# Substitutions in a minibinder against a Mucilaginibacter receiver domain protein

The target is a response regulator receiver domain-containing protein from Mucilaginibacter.

Target sequence: MYDFNLACVIDDDSIARLMSEIMIFNYKISKKTITFENGKAALDYFKLFKDKPDMLPEFILLDIDMPVLNGWRFIERFARLAPDLSRKVVIYLVSASLDPHDHHRASALELVSGFIIKPVNKTALEQVVKAAMTDKNITYFGK

Starting binder sequence: DDDDDEESRRRVFRFLRRELRERRRERGGDDDDDEEERILRAFRRLFGSGVHDEFIRQYNELT

Predicted complex (target, then binder):
């Protein structure tokens, strides 16, 4: 049984993207996962499919340190788009290191449901599931 | 539960095998040992040496 129908990973590191995909797949977090190597590609996709809820992810694992459009800039642009999307999409920020400044900044953003230190492992994914159950006011017995 | 873990491992192995083949094809068939080694090292870090070694054994037999 899968916890979600569609997840999204945005990270310029192709190996990090692949490993996140594999972890989501291995622990049956989501039936499908879409990935993007940069925030612009992801924003273009969301604009194109804004009216098709089955094509929109339930959550995004978003790398902070991306070239071209970093994670913080992505969130700013996504915040303008989010009200137009046909489903709720939440963000989990992903970083290579613990920076208290970044963690503090993330906690102040309403679109951001959590902050994950790489690698995206089982514990990180358990946090994603737990947060979603709290938001939905539903309790599940996890495996 | 053990059946679920074994099924998940088979799916992961199939998925990773496909990804490595696609990346090799995109490079024109040339084997880039450096990229594949980095992928497999990251895989080992997340899944452990036991799962990694099992994947390697199966992958080498299929090539």
């Amino acid at each position: 049984m899968y916890d979600f129908n569609l997840a999204c990973v945005i990270d310029d590191d192709s190996i990090a993207r692949l490993m996140s995909e594999i972890m989501i797949f291995n622990y049956k977090i989501s039936k499908k996962t879409i990935t993007f190597e940069n925030g612009k590609a992801a924003l273009d996709y969301f604009k194109l499919f804004k009216d098709k809820p089955d094509m929109l992810p339930e959550f995004i694992l978003l790398d902070i340190d991306m070239p071209v459009l970093n994670g913080w800039r992505f969130i700013e642009r996504f915040a303008r788009l989010a009200p137009d999307l046909s489903r709720k999409v939440v963000i989990y920020l992903v970083s290579a290191s613990l920076d208290p400044h970044d963690h503090h900044r993330a906690s102040a953003l309403e679109l951001v449901s959590g902050f994950i230190i790489k690698p995206v492992n089982k514990t990180a994914l358990e946090q994603v599931v737990k947060a979603a159950m709290t938001d939905k006011n539903i309790t599940y017995f996890g495996k | 539960d053990d059946d679920d873990d074994e099924e998940s491992r088979r799916r992961v192995f199939r998925f990773l095998r496909r990804e490595l083949r696609e990346r090799r094809r995109e490079r024109g068939g040339d084997d880039d040992d450096d990229e594949e080694e980095r992928i497999l090292r990251a895989f080992r870090r997340l899944f452990g040496s036991g799962v990694h070694d099992e994947f390697i054994r199966q992958y080498n037999e299929l090539t």

All structures and binding outcomes described here are computed predictions, not experimental measurements.

## Step 1: D2N, S8T, F13L

With D2N, S8T and F13L, predicted binding is greatly reduced, and the starting design remains the parent sequence. In the binder's first helix, S8 only grazes target N26 and K28, while F13, like loop residue D2, has no steady target contact. The variant cannot be placed reliably on the target, a result these sparse contacts do not explain.

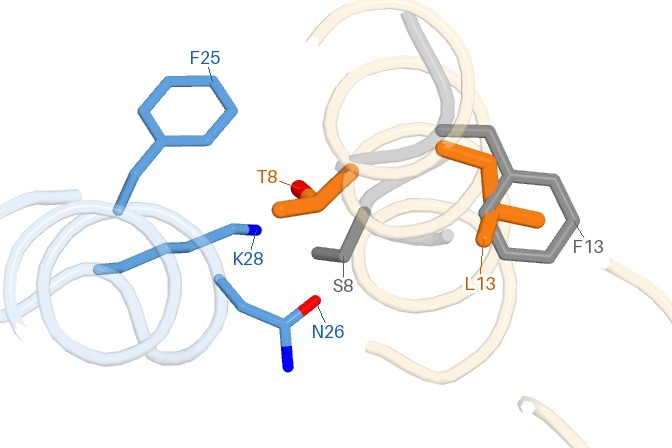
Binder S8T and F13L are shown with target F25, N26 and K28, with old side chains gray, new ones orange and target residues blue. Dashes in these pictures mark polar contacts in a single prediction; only those that persist from model to model count as bonds in the text.

## Step 2: R11E, R23F, R38S

Computed binding goes down sharply with R11E, R23F and R38S. Binder R11 hydrogen-bonds to target Y2 and lies against target F25, binder R23 hydrogen-bonds to target S14, and R38 in the binder's second helix brushes target I15. No dependable complex emerges. Losing the arginine contacts may outweigh any relief of repulsion between binder R11 and target K28.

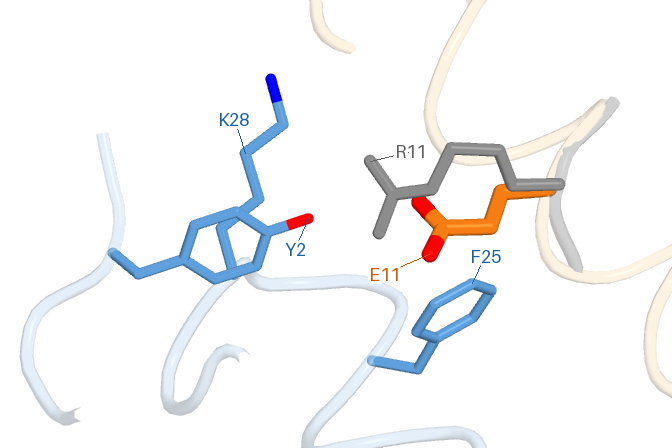
Binder R11E is overlaid on the parent's pose beside target Y2, F25 and K28.

## Step 3: F15L, A42S, F47M

The variant carrying F15L, A42S and F47M is predicted to bind far worse. Binder F15 covers target L18, E21 and I22. On the binder's second helix, A42 meets target M19, and F47 meets target I22, M23 and N26. Removing aromatic rings and adding a hydroxyl plausibly weakens this largely hydrophobic packing, although the new arrangement is uncertain.

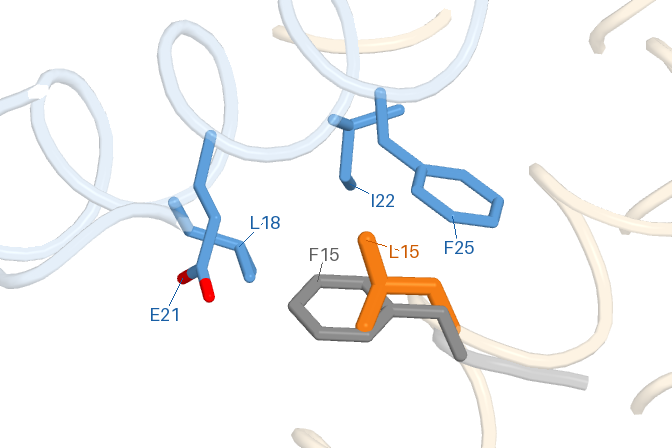
Binder F15L appears with target L18, E21, I22 and F25.

## Step 4: D2N, E6P, F15M

With D2N, E6P and F15M, predicted binding is improved, and this variant becomes the parent sequence. Binder M15 keeps the contacts with target E21 and I22 but exchanges target L18 for F25, perhaps because a flexible methionine can reach along the target helix.

Binder positions 2 and 6 have no steady target contact before or after. Proline could nevertheless shape the start of the first helix, so the gain cannot be assigned to F15M alone.

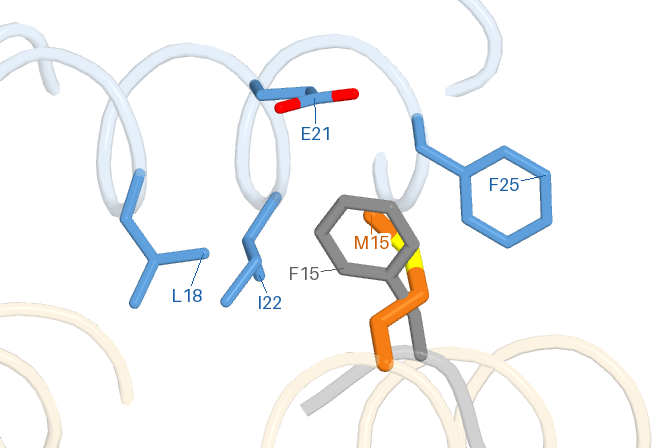
Binder F15M is shown among target L18, E21, I22 and F25.

## Step 5: D1W, A42I, L46Y

The modelled interface deteriorates severely with D1W, A42I and L46Y. Binder D1 lies near the like charge of target E126, binder A42 touches target M19, and binder L46 nestles among target M19, M23, P119 and N121. The variant has no well-defined placement, possibly because the larger side chains at 42 and 46 crowd this patch.

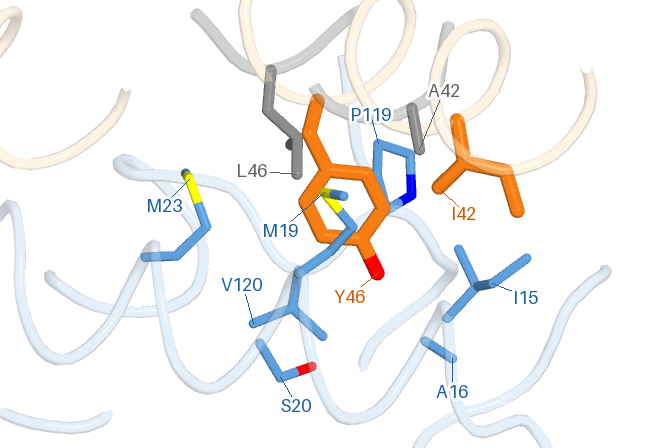
Binder L46Y and A42I are drawn with target residues including I15, M19, M23 and P119.

## Step 6: D1E, M15F, L46M

Together, D1E, M15F and L46M come out behind in the prediction. Binder E1 just reaches target K122, and the restored F15 adds target L18 to the contacts that methionine makes. Binder M46 retains target M23 and P119 but loses target M19 and N121.

Elsewhere, binder F43 gains target I22, while binder R11 loses target F25. Branched leucine may fill the site at 46 better than methionine, but this step does not isolate that effect.

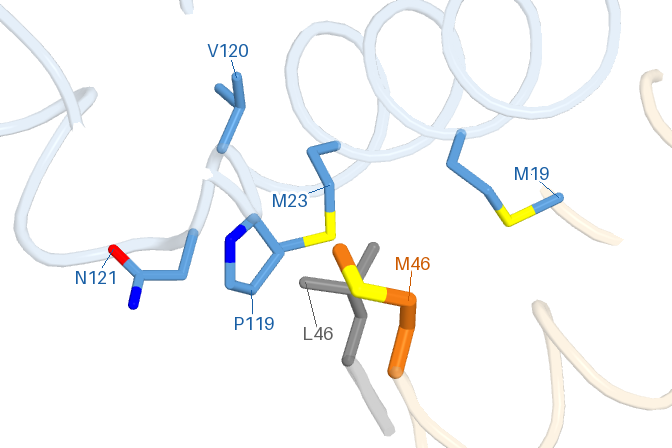
Binder L46M appears beside target M19, M23, P119, V120 and N121.

## Step 7: R11K, F43M, F47Y

Introducing R11K, F43M and F47Y greatly reduces predicted binding. In the parent sequence, R11 rests on target F25, F43 on target M19, and F47 on target I22, M23 and N26. The new contacts cannot be established. Loss of the ring at 43 and burial of a hydroxyl at 47 are both possible costs.

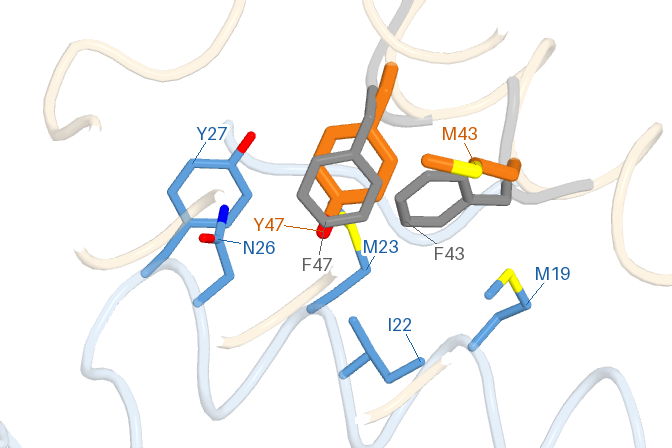
Binder F47Y and F43M are shown with target M19, I22, M23, N26 and Y27.

## Step 8: M15F, F43M, R45L

After M15F, F43M and R45L, computed binding goes down steeply. The parent's M15 contacts target E21, I22 and F25, its F43 contacts target M19, and its R45 leans on target P119. All the replacements are hydrophobic, yet no reliable binding mode results, which suggests that shape matters as well as nonpolar character.

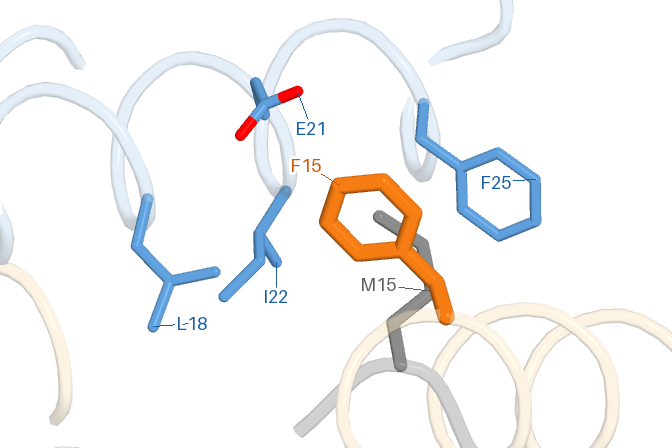
Binder M15F is drawn with target L18, E21, I22 and F25.

## Step 9: D3E, R23M, F47Y

The combination of D3E, R23M and F47Y is predicted to bind much worse. Binder loop residue D3 lies against target Y27 in the parent, while the variant's position is unresolved. Methionine cannot reproduce the hydrogen bond from binder R23 to target S14, and tyrosine at 47 again brings a polar group toward target I22 and M23. Either could contribute.

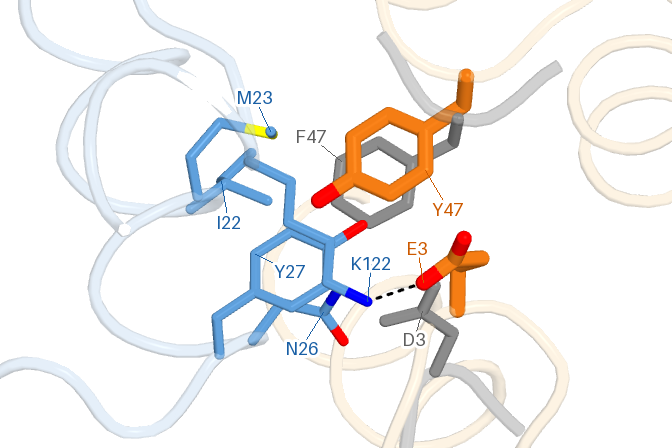
Binder F47Y and D3E appear with target I22, M23, N26, Y27 and K122.

## Step 10: L16F, E19D, R45N

With L16F, E19D and R45N, the design falls far behind in the prediction. Binder L16, E19 and R45 originally touch target I22, L18 and P119, respectively. The variant finds no convincing fit. A ring may be too bulky at 16, and the shorter side chains at 19 and 45 offer less carbon surface for packing.

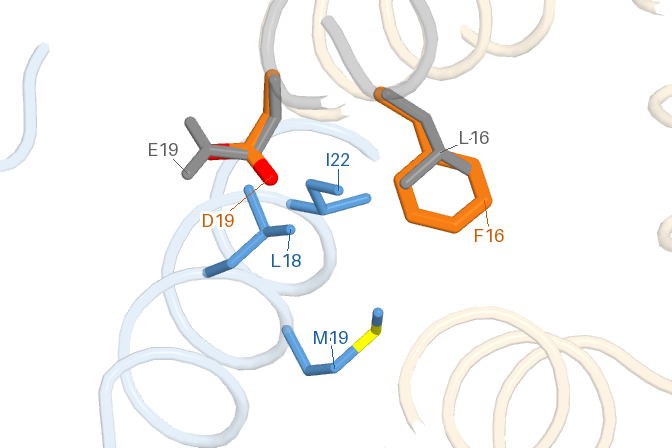
Binder L16F and E19D are shown beside target L18, M19 and I22.

## Step 11: D3L, M15R, R45W

Substituting D3L, M15R and R45W makes the modelled interface deteriorate sharply. The parent's D3 meets target Y27 and its R45 meets target P119, but their replacements cannot be located with confidence. Arginine at binder position 15 could in principle pair with target E21, yet its charge may be poorly accommodated beside target I22 and F25.

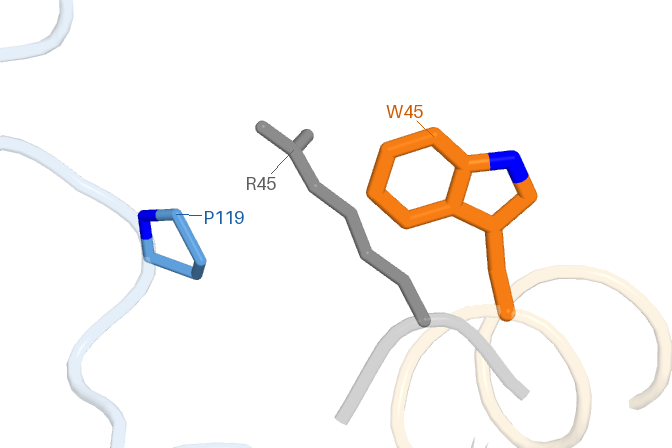
Binder R45W is superimposed on the parent's pose near target P119.

## Step 12: V12F, L16H, F47Y

Predicted binding is heavily reduced by V12F, L16H and F47Y. Binder V12, L16 and F47 converge on target I22, with V12 and F47 also touching target N26. Added bulk and polarity probably disturb this cluster shared by the two helices, although the variant's complex is too uncertain to show how.

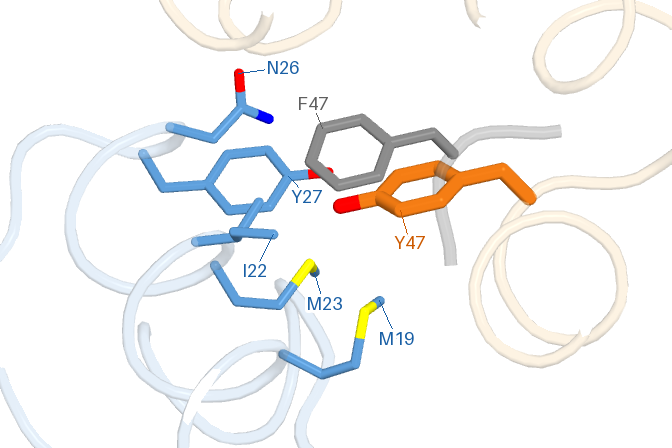
Binder F47Y is drawn among target M19, I22, M23, N26 and Y27.

## Step 13: R23E, A42V, F43L

The variant with R23E, A42V and F43L comes out far behind in the prediction. Glutamate shortens and reverses the charge of the binder side chain that hydrogen-bonds to target S14, while the other substitutions reshape the surface facing target M19. Either disturbance might explain why the binder no longer settles into a clear position.

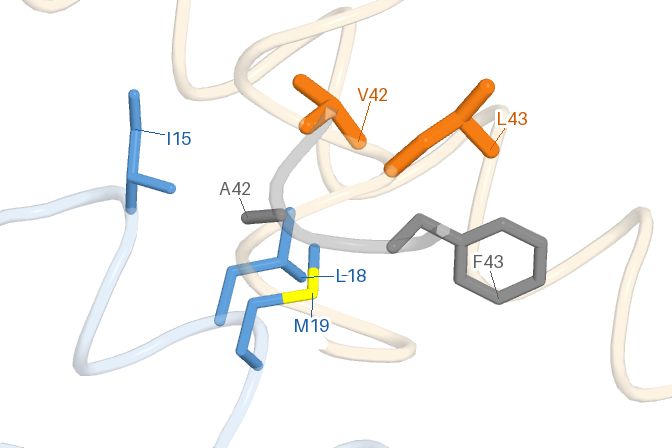
Binder F43L and A42V are laid over the parent's pose with target I15, L18 and M19.

## Step 14: E19N, R38K, F47W

Computed binding goes down greatly with E19N, R38K and F47W. In the parent sequence, E19 touches target L18 and R38 touches target I15. No trustworthy contacts are available for the variant, but tryptophan may be too large for the space binder F47 occupies against target I22, M23 and N26.

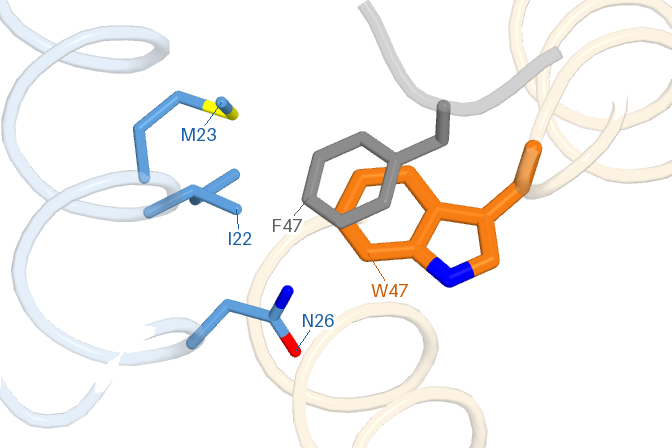
Binder F47W is overlaid on the parent's pose beside target I22, M23 and N26.

## Step 15: S8T, E19N, I39V

With S8T, E19N and I39V, computed binding goes up greatly, and the variant becomes the parent sequence. Where binder S8 only skims target N26 and K28, T8 sits against target F25 and N26 and hydrogen-bonds to target K28. Binder V12 also gains target F25, while binder N19 and V39 preserve the contacts with target L18 and I15, respectively.

Threonine adds a methyl group for packing while keeping a hydroxyl, making it a plausible, though not isolated, source of the gain. Since S8T and D2N are now both carried forward, suspicion for step 1 falls on F13L. The acceptance of E19N likewise points to F47W or R38K in step 14.

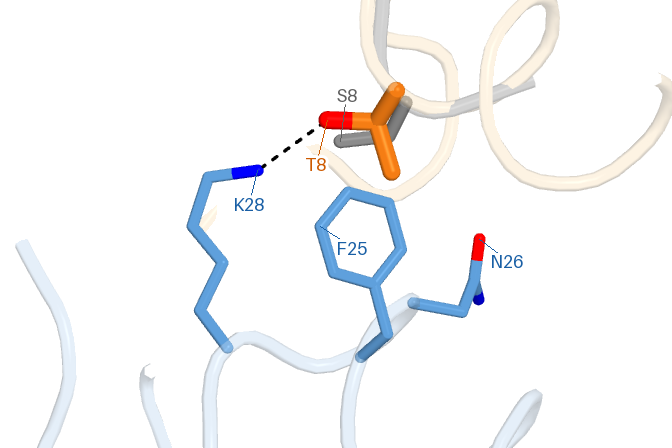
Binder S8T is shown with target F25, N26 and K28.

## Step 16: D33P, L46V, S49D

The design bearing D33P, L46V and S49D is predicted to bind far worse. Binder D33, in the second helix, and S49, in the third, have no steady target contact, and the variant's placement is unreliable. Valine may be too short to span target M19, M23, P119 and N121 as leucine does, and proline could also distort the second helix.

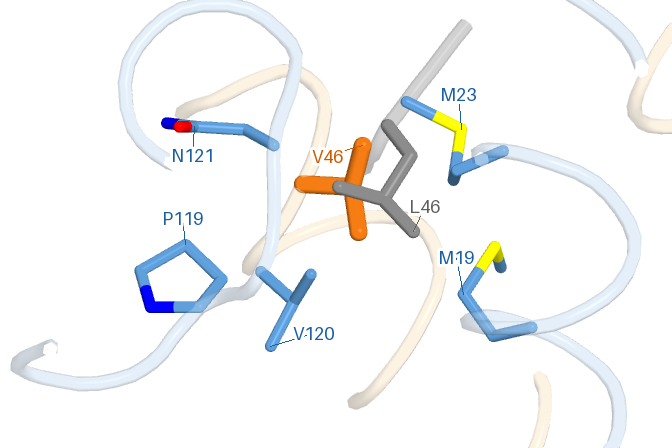
Binder L46V appears with target M19, M23, P119, V120 and N121.

## The resulting design and the target's preferences

The best design is that of step 15, combining D2N, E6P and F15M with S8T, E19N and I39V. It is predicted to bind far better than the starting design, and its interface is modelled with confidence.

Final binder sequence: DNDDDPETRRRVFRMLRRNLRERRRERGGDDDDDEEERVLRAFRRLFGSGVHDEFIRQYNELT

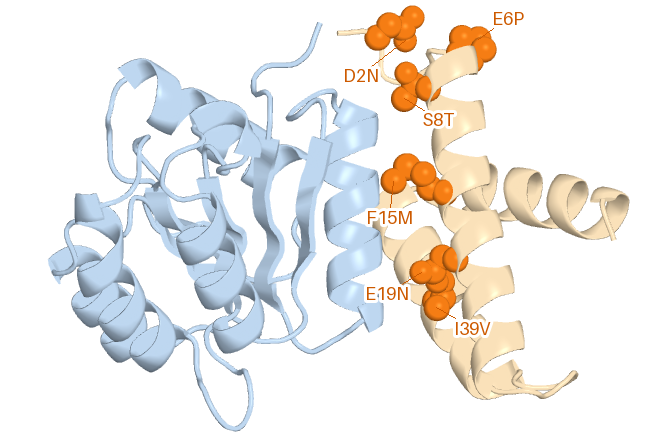
The whole final complex shows the target in pale blue and the binder in pale orange, with side chains that differ from the start as orange spheres.

The predictions favor a closely fitted hydrophobic surface against the target helix bearing I15, L18, M19, I22, M23 and F25. On the binder's first helix, this means compact V12, flexible M15 and aliphatic L16 around target I22, with binder R11 alongside target F25. On the second helix, it means small A42 and aromatic F43 against target M19, leucine at 46 bridging to target P119 and N121, and phenylalanine at 47. The shorter binder residues N19 and V39 suffice against target L18 and I15.

At the edges, the favored design makes polar contacts. Binder R23 hydrogen-bonds to target S14, including its backbone, while target K28 forms a hydrogen bond with binder T8 and a salt bridge with binder D5.

The predictions disfavor variants that enlarge binder A42, replace R23, F43, L46 or F47, or bring much greater bulk or a charge into the binder's cluster at 12, 15 and 16. Binder F13 may also be worth keeping despite its lack of steady target contact. Because every step combines substitutions, these preferences for individual positions remain inferences.